# Fitting a nanobody to a BON domain-containing protein

A surface that mixes exposed hydrocarbon with charges of both signs poses a double problem: a binder must cover the greasy groups while compensating any polar ones it buries. The target here, a BON domain-containing protein from an Armatimonadota bacterium, offered such a surface to a 120-residue nanobody.

Target sequence: MNAQQLQAAVEAALRENPRVDAREIEVRMADGTVILTGSVDSALEKRHARHAAEEVPGVRSVIDHLRVRNFVRRPDVELEEEIRHRLARDAFAPAGIEVYVSNGEVRLDGWARTYAERRAAEEVAWWTPGVTNVENLLLVTGEPFVDVSPEEVVDTA

Starting nanobody: QVQLQESGGGSVQAGGSLRLSCVASGSISSIGVMDWYRQAPGKQRELVAGINSYGSTVYGDFVKGRFTISRDNAKNTVYLQMDSLKPEDTAVYYCAADISEDGYPSQEYWGHGTQVTVSS

Predicted structure:
């Protein structure tokens, strides 16, 4: 697939993604690297656009230069404190999560007892105004399960 | 549709080794954490090992250095190297992962399990 065909495939993937408004996103190609520029409405849309481009066959890497239109710039220390506070109050998020913020990008490190707790912590960070990205490094330590079949636990269609 | 498929189970004598593999396939945007659990008949399912995308690991207390988890992010595959196996390690071993599909929030997925039998 040549660069023009690969660029078109990435543009189509963005256009077809229901979580991405591709109208203000520009795609450029450099030796299998996709460069995304322009603007999106939210940090979640930014994440979805990057992931959609990464899924296109032939894309080696993605450089994400998208800007969030409604971005609220906040000091990293303020974001860290707010996220820690929100996590401490959340009914489902685990205790003892380490929170690091750099330029609005959040890293969560530590332990969760279940996958649901892991997701709950990530959602707290994503809902915090000023957050641009969340990297979830929480390990699931497991918990005793009631003896059930694997099919009853697996989320299938 | 995302699926997890275990392989590498079987029978071995005490002191032996087995290597389990689990491949995640389907429409995958990202895999945050991949884990191995086990369940012996009449017992609760318990964590064997877990690994995140940066390679940080956790192990169940009973492992005591005998097992090693690893993952190949390019192949969406997690491995469990099991050494110095004991009869008490006999169980069905399950692969589990928190996987994000394109256009959908992440969800918990489980494999169907692979039997490991350790005879004395």
């Amino acid at each position: 697939m040549n660069a023009q065909q690969l660029q078109a495939a990435v543009e189509a993937a963005l256009r077809e993604n229901p979580r991405v408004d591709a109208r203000e996103i520009e795609v450029r190609m450099a030796d299998g690297t996709v460069i995304l520029t322009g603007s999106v409405d939210s940090a979640l849309e930014k994440r979805h656009a990057r992931h959609a481009a990464e899924e296109v066959p032939g894309v080696r890497s993605v450089i994400d230069h998208l800007r969030v239109r409604n971005f609220v710039r906040r000091p990293d220390v303020e974001l860290e404190e707010e996220i820690r506070h929100r996590l401490a109050r959340d009914a489902f998020a685990p205790a003892g999560i380490e929170v690091y913020v750099s330029n609005g990008e959040v890293r969560l490190d530590g332990w969760a007892r279940t996958y649901a707790e892991r997701r709950a912590a990530e959602e707290v960070a994503w809902w915090t105004p000023g957050v641009t990205n969340v990297e979830n490094l929480l390990l699931v330590t497991g918990e005793p399960f009631v003896d059930v079949s694997p099919e009853e636990v697996v989320d299938t269609a | 549709q995302v699926q997890l498929q275990e392989s590498g189970g079987g029978s071995v004598q005490a002191g032996g080794s087995l290597r389990l593999s689990c491949v995640a396939s389907g429409s995958i945007s990202s895999i945050g954490v991949m884990d191995w659990y086990r369940q012996a008949p009449g017992k609760q399912r318990e964590l064997v090992a877990g690994i995140n995308s940066y390679g940080s690991t956790v192990y169940g207390d009973f492992v005591k250095g005998r097992f090693t988890i690893s993952r190949d992010n390019a192949k969406n595959t997690v491995y469990l190297q099991m050494d110095s196996l004991k009869p008490e390690d006999t169980a069905v071993y399950y692969c589990a992962a928190d996987i994000s599909e394109d256009g959908y929030p992440s969800q918990e997925y489980w494999g169907h399990g692979t039997q490991v039998t350790v005879s004395s």

Numbering runs sequentially along each chain, without an antibody scheme. All structures and outcomes below were computed, and none was measured in a laboratory.

Initially, binder Val33, Asp35, Ala96, Asp98 and Glu108 surrounded target Tyr115, with Asp98 also pairing with target Arg118 and Arg119. CDR2 lay along target Leu137 and Leu139, while the framework met target Thr141 and Phe145. Every swap was made in the binder, starting from the running best.

## Tyr54→Arg + Asp102→Leu + Ser106→Gly

Tyr54→Arg + Asp102→Leu + Ser106→Gly improved predicted affinity over the starting design. In CDR2, Tyr54 had simply rested against target Leu137. Arginine kept that contact and added a salt bridge to target Glu135, despite the nearby positive charge of target Arg107. The two CDR3 positions made little contact before or after. The bridge plausibly helped, although three swaps and a shifted pose prevented firm attribution. This mutant became the running best.

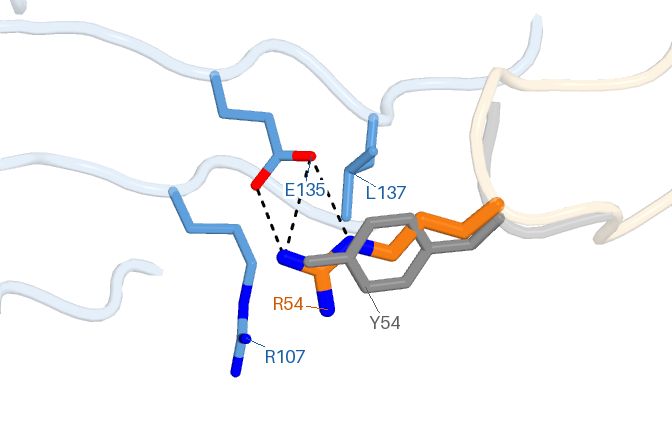
Tyr54→Arg beside target Arg107, Glu135 and Leu137, with the old side chain gray, the new one orange and target residues blue. The close-ups each come from a single predicted structure, whose polar contacts are dashed; only those that persist from model to model count as bonds in the text.

## Arg54→Tyr + Glu101→Gly + Tyr104→Gly

The Arg54→Tyr + Glu101→Gly + Tyr104→Gly mutant was expected to bind less tightly than the running best. In a shifted pose, the restored tyrosine packed against target Glu135 and Leu137, but offered Glu135 only a hydrogen bond in place of the salt bridge. Neither CDR3 position made lasting contact, making the lost charge pairing the likeliest cause.

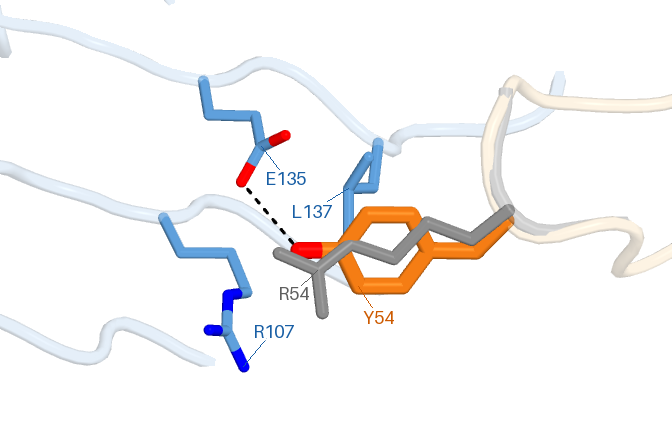
Arg54→Tyr beside target Arg107, Glu135 and Leu137.

## Arg54→Tyr + Asp98→Trp + Tyr104→Asn

Following Arg54→Tyr + Asp98→Trp + Tyr104→Asn, modelled binding was much weaker. No reliable placement emerged. The swaps removed the charges behind two salt bridges, from binder Arg54 to target Glu135 and from binder Asp98 to target Arg118, which may explain the severity.

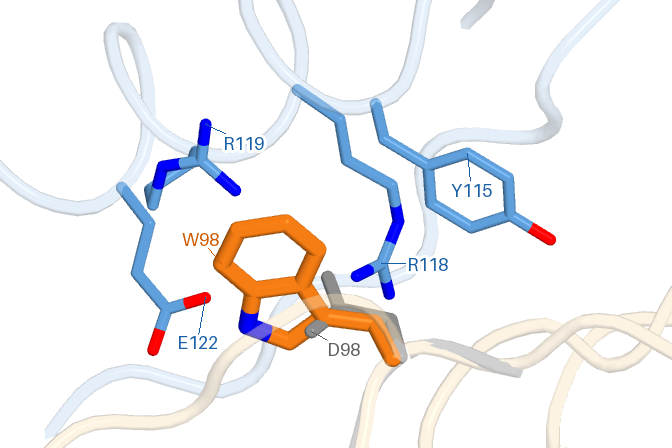
Asp98→Trp among target Tyr115, Arg118, Arg119 and Glu122.

## Ala97→Asn + Pro105→Val + Gly106→Met

With Ala97→Asn + Pro105→Val + Gly106→Met, predicted affinity fell sharply. These CDR3 positions had only grazed the target. Val105 now reached target His51 and CDR2 found new partners, but the displaced binder lost its Asp35 hydrogen bond to target Tyr115 and its Val33 contact with target Arg118. Replacing proline and glycine may have reshaped the loop.

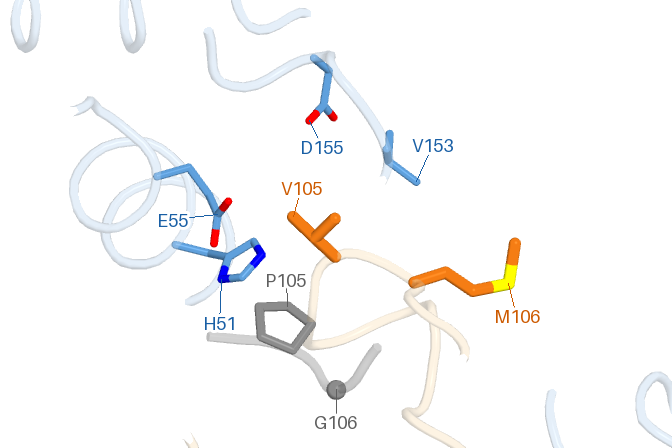
Pro105→Val + Gly106→Met with target His51, Glu55, Val153 and Asp155.

## Val33→Ser + Gly50→Ser + Arg54→Lys

The Val33→Ser + Gly50→Ser + Arg54→Lys mutant was predicted to bind far less tightly. Its position on the target was uncertain. In CDR1, Val33 had packed against target Tyr115, Arg118 and Leu139, a role poorly suited to small, polar serine. Lysine preserved the charge at binder position 54, but its own effect could not be separated.

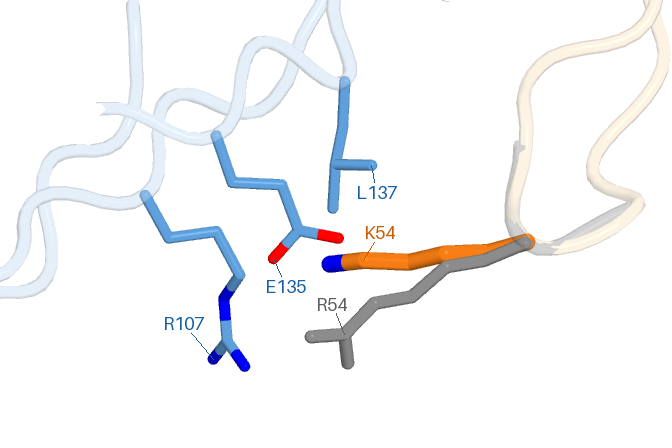
Arg54→Lys beside target Arg107, Glu135 and Leu137.

## Gly50→Ser + Ser53→Lys + Gly103→Arg

After Gly50→Ser + Ser53→Lys + Gly103→Arg, computed binding weakened. As the pose moved, binder Lys53 packed against target Glu135 and Leu137, which serine had only brushed, but formed no salt bridge. Binder Ser50 and Arg103 made glancing contacts. Nothing in these contacts explained the decline.

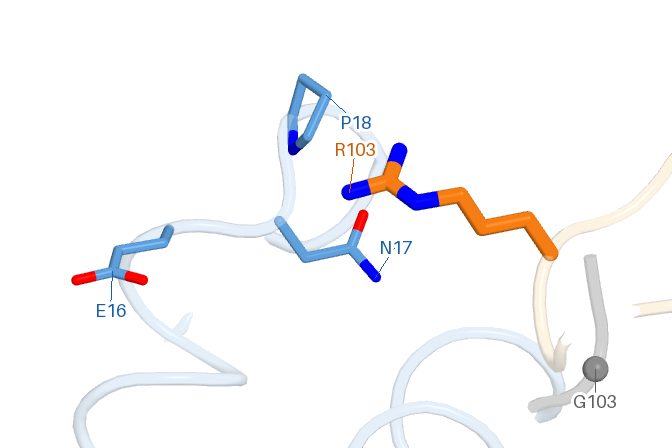
Gly103→Arg with target Glu16, Asn17 and Pro18.

## Asn52→Val + Leu102→Asn + Tyr104→Ser

Asn52→Val + Leu102→Asn + Tyr104→Ser greatly diminished predicted affinity. The complex could not be modelled dependably. In CDR2, Asn52 had hydrogen-bonded to the backbone of target Leu137, which valine's side chain cannot do. That loss was the leading suspect, since the other two positions had lacked stable contacts.

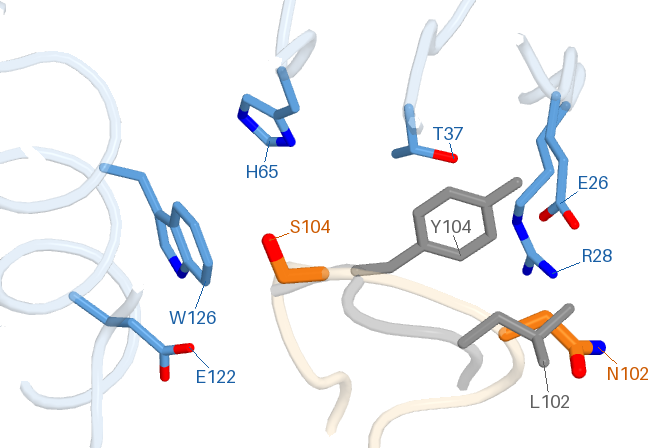
Leu102→Asn + Tyr104→Ser with target Glu26, Arg28, Thr37, His65, Glu122 and Trp126.

## Arg54→Phe + Ser56→Ala + Gly106→Ala

The Arg54→Phe + Ser56→Ala + Gly106→Ala mutant was expected to bind much less tightly. It found no convincing pose. Phenylalanine could offer target Glu135 neither charge nor a hydrogen bond, a probable cost. Binder Ser56 and Gly106 had been peripheral, though alanine might also have restricted the backbone at 106.

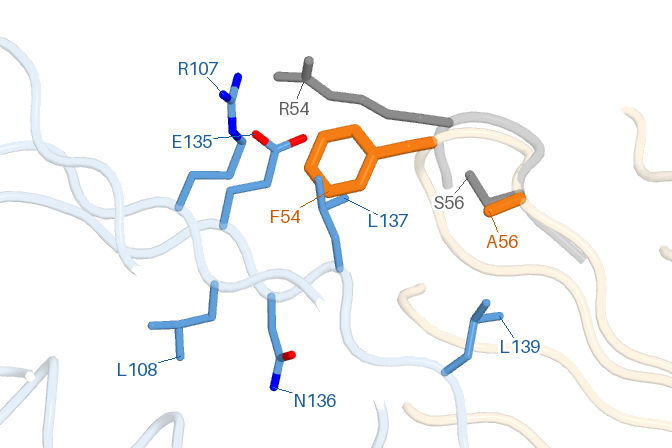
Arg54→Phe + Ser56→Ala near target Arg107, Glu135, Leu137 and Leu139.

## Ala97→Tyr + Tyr104→Pro + Glu108→Asp

Following Ala97→Tyr + Tyr104→Pro + Glu108→Asp, predicted binding was far weaker. Binder Glu108 had leaned on target Tyr115, and the shorter aspartate lost that contact. Binder Ala96 also left the ring as the pose shifted, and Tyr97 found no partner. New packing of binder Leu102 against target Glu123 and Trp126 apparently could not compensate.

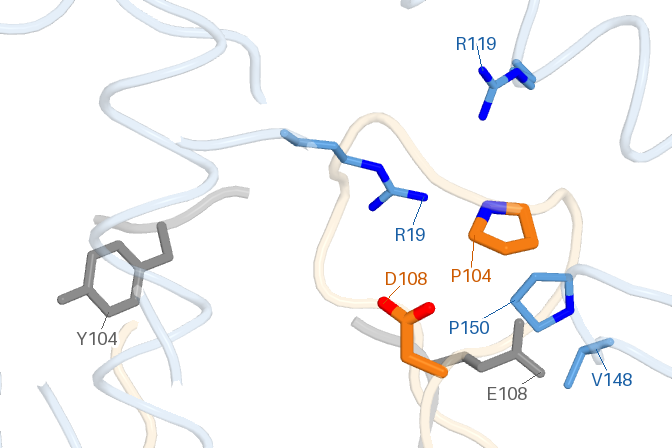
Tyr104→Pro + Glu108→Asp with target Arg19, Arg119, Val148 and Pro150.

## Asp35→Arg + Gly103→His + Gly106→Ala

With Asp35→Arg + Gly103→His + Gly106→Ala, computed affinity dropped steeply. No trustworthy arrangement remained. In CDR1, Asp35 had hydrogen-bonded to target Tyr115. Arginine is longer and a donor rather than an acceptor, so it probably suited that spot badly, though losing two CDR3 glycines may have contributed.

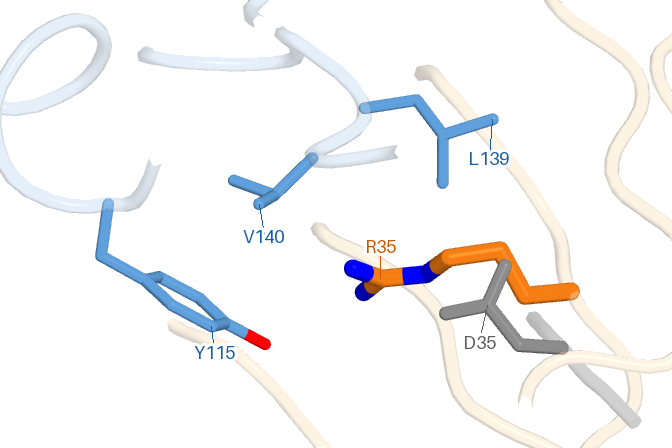
Asp35→Arg beside target Tyr115, Leu139 and Val140.

## Asp35→Phe + Ala96→Ile + Tyr104→Trp

The Asp35→Phe + Ala96→Ile + Tyr104→Trp mutant was predicted to hold the target far less tightly. Binder Phe35 and Ile96 both packed against target Tyr115, and Trp104 reached target His48. However, the hydrogen bond to Tyr115 disappeared, and the shifted binder lost packing from Val33 to target Leu139 and from Asp98 to Tyr115. Hydrophobic bulk seemed a poor substitute for the polar fit.

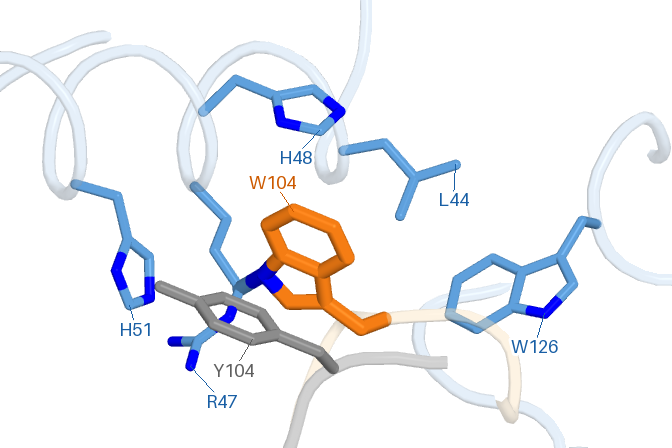
Tyr104→Trp near target Leu44, Arg47, His48, His51 and Trp126.

## Asp98→Ile + Leu102→Tyr + Tyr104→Arg

After Asp98→Ile + Leu102→Tyr + Tyr104→Arg, modelled binding was much weaker. The binder could not be placed reliably. Of these CDR3 residues, only Asp98 had held steady contacts. Isoleucine, like tryptophan earlier, could not pair with target Arg118, suggesting that the acid mattered.

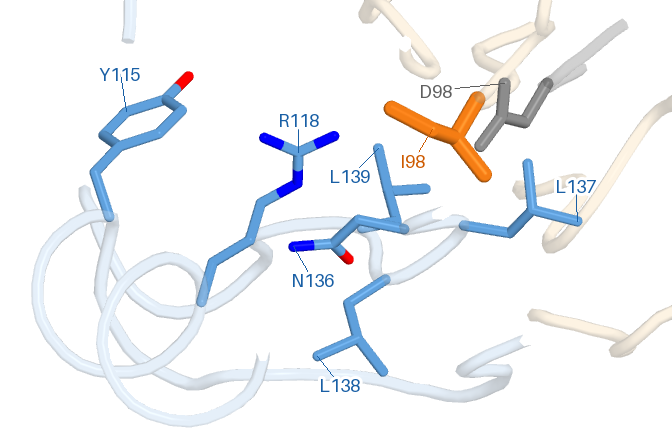
Asp98→Ile near target Tyr115, Arg118 and Leu137.

## Glu101→Arg + Leu102→Ile + Tyr104→Gly

Glu101→Arg + Leu102→Ile + Tyr104→Gly raised predicted affinity above the running best. Three previously unengaged CDR3 positions now met the target's helices in a shifted pose. Arg101 formed a salt bridge with target Glu55, which glutamate would repel, and Ile102 packed against target His48 and His51. Gly104 made only light contact, but perhaps left room for binder Pro105 to settle on target Leu44, Glu122 and Trp126. Because Gly104 had also appeared in an earlier, lower-ranked mutant, the credit belonged to the combination, which became the running best.

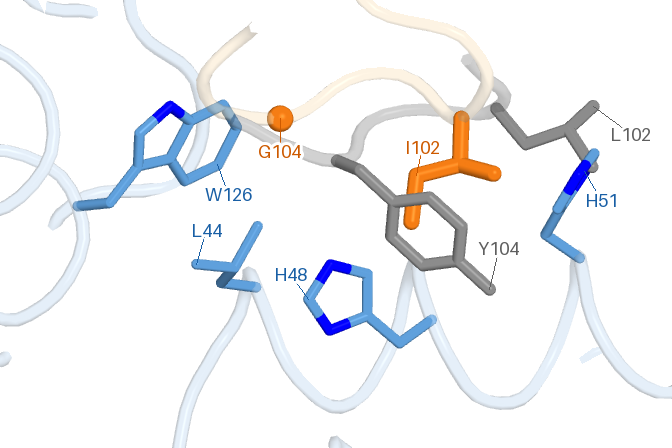
Leu102→Ile + Tyr104→Gly beside target Leu44, His48, His51 and Trp126.

## Val33→Ile + Ala97→Leu + Pro105→Tyr

The Val33→Ile + Ala97→Leu + Pro105→Tyr mutant was expected to bind far less tightly than the new running best. Its pose was unresolved. All three side chains grew, including binder Val33 beside target Tyr115 and binder Pro105 against target Trp126. Crowding or the loss of proline's rigidity could have been responsible.

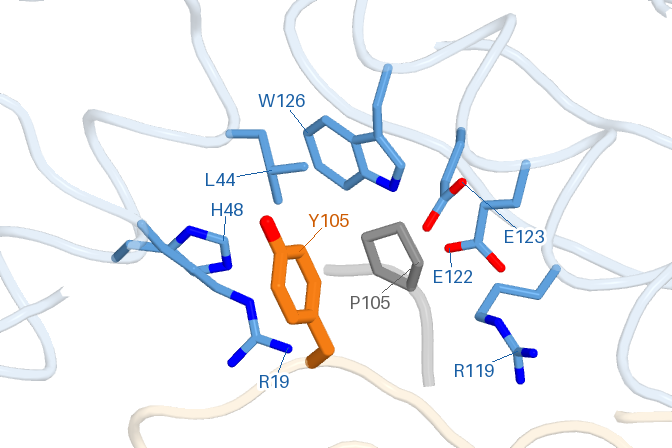
Pro105→Tyr among target Leu44, Glu122, Glu123 and Trp126.

## Arg54→Phe + Val58→Arg + Arg101→Gly

Following Arg54→Phe + Val58→Arg + Arg101→Gly, predicted binding weakened greatly. No credible complex formed in the model. The swaps removed the partners of target Glu135 and Glu55, and put a charge where binder Val58 had covered hydrophobic target Leu139. Any of these could have hurt.

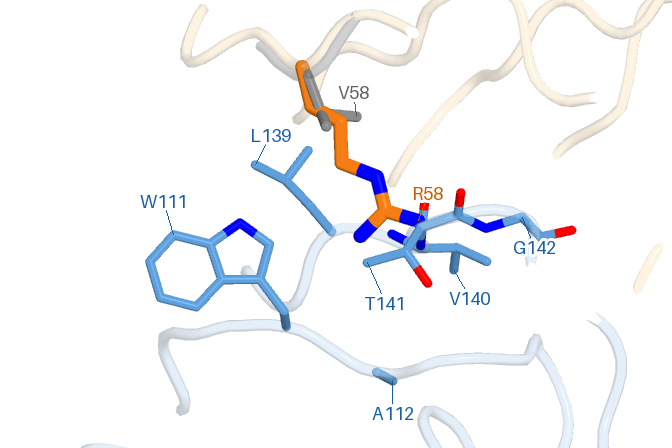
Val58→Arg near target Trp111, Leu139, Val140 and Thr141.

## Gly32→Ala + Ile51→Val + Ile102→Val

With Gly32→Ala + Ile51→Val + Ile102→Val, computed affinity fell sharply. Binder positions 32 and 51 remained marginal, but the shorter Val102 lost target His48 and His51 and merely brushed target Glu55. The pose moved, and binder Val33, Asn52 and Pro105 each lost a packing partner. Small changes in shape apparently spread across the interface.

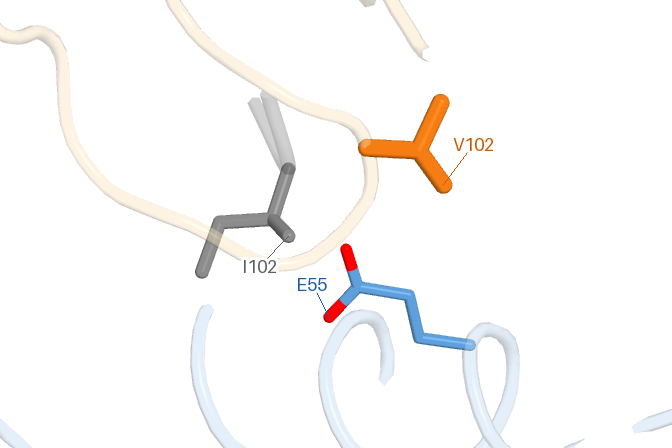
Ile102→Val beside target Glu55.

## Arg54→Asn + Val58→Tyr + Pro105→His

The Arg54→Asn + Val58→Tyr + Pro105→His mutant was predicted to bind much less tightly. Its placement was unreliable. Neutral asparagine could not maintain the salt bridge to target Glu135, while larger rings replaced compact residues against target Leu139 and Trp126, possibly disturbing both patches.

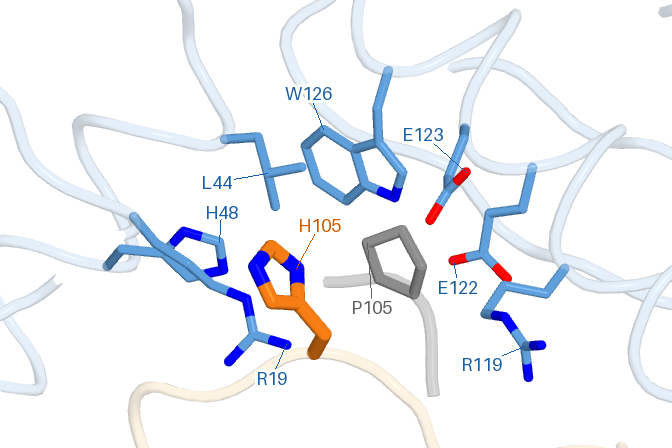
Pro105→His among target Leu44, Glu122, Glu123 and Trp126.

## The overall best design

The best design carried Tyr54→Arg + Glu101→Arg + Asp102→Ile + Tyr104→Gly + Ser106→Gly. Its interface was modelled with confidence, and its predicted binding was far stronger than the starting nanobody's.

Final sequence: QVQLQESGGGSVQAGGSLRLSCVASGSISSIGVMDWYRQAPGKQRELVAGINSRGSTVYGDFVKGRFTISRDNAKNTVYLQMDSLKPEDTAVYYCAADISRIGGPGQEYWGHGTQVTVSS

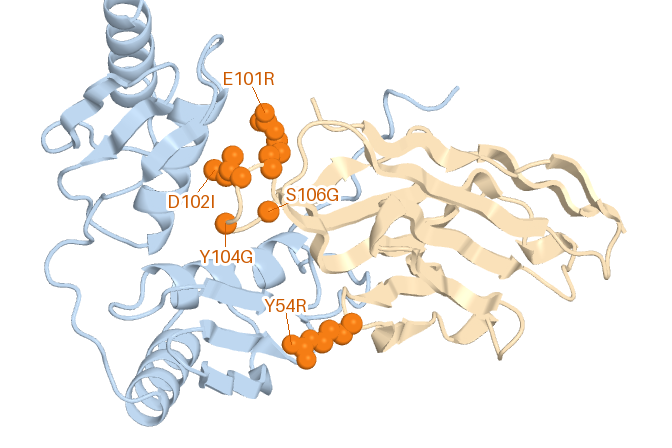
The whole final complex, with the target pale blue, the binder pale orange and side chains differing from the start as orange spheres.

## What this target wants from a binder

Since swaps always came in threes, preferences at single positions remained inferences. Around target Tyr115 and Arg118, the predictions favored compact binder residues at Val33 and Ala96, a hydrogen-bond acceptor at Asp35, a salt-bridging acid at Asp98 and the reach of Glu108. Along target Leu137 and Leu139, they favored the backbone-binding amide of binder Asn52 and a small hydrophobe at Val58.

Two binder arginines, at 54 and 101, suited target Glu135 and Glu55. Binder Ile102 fitted target His48 and His51, while Pro105, flanked by glycines, covered target Leu44 and Trp126.

The predictions argued against removing those salt bridges, trading hydrogen bonds for hydrophobic bulk, resizing the compact packing residues, or accepting new peripheral contacts at the expense of those around target Tyr115.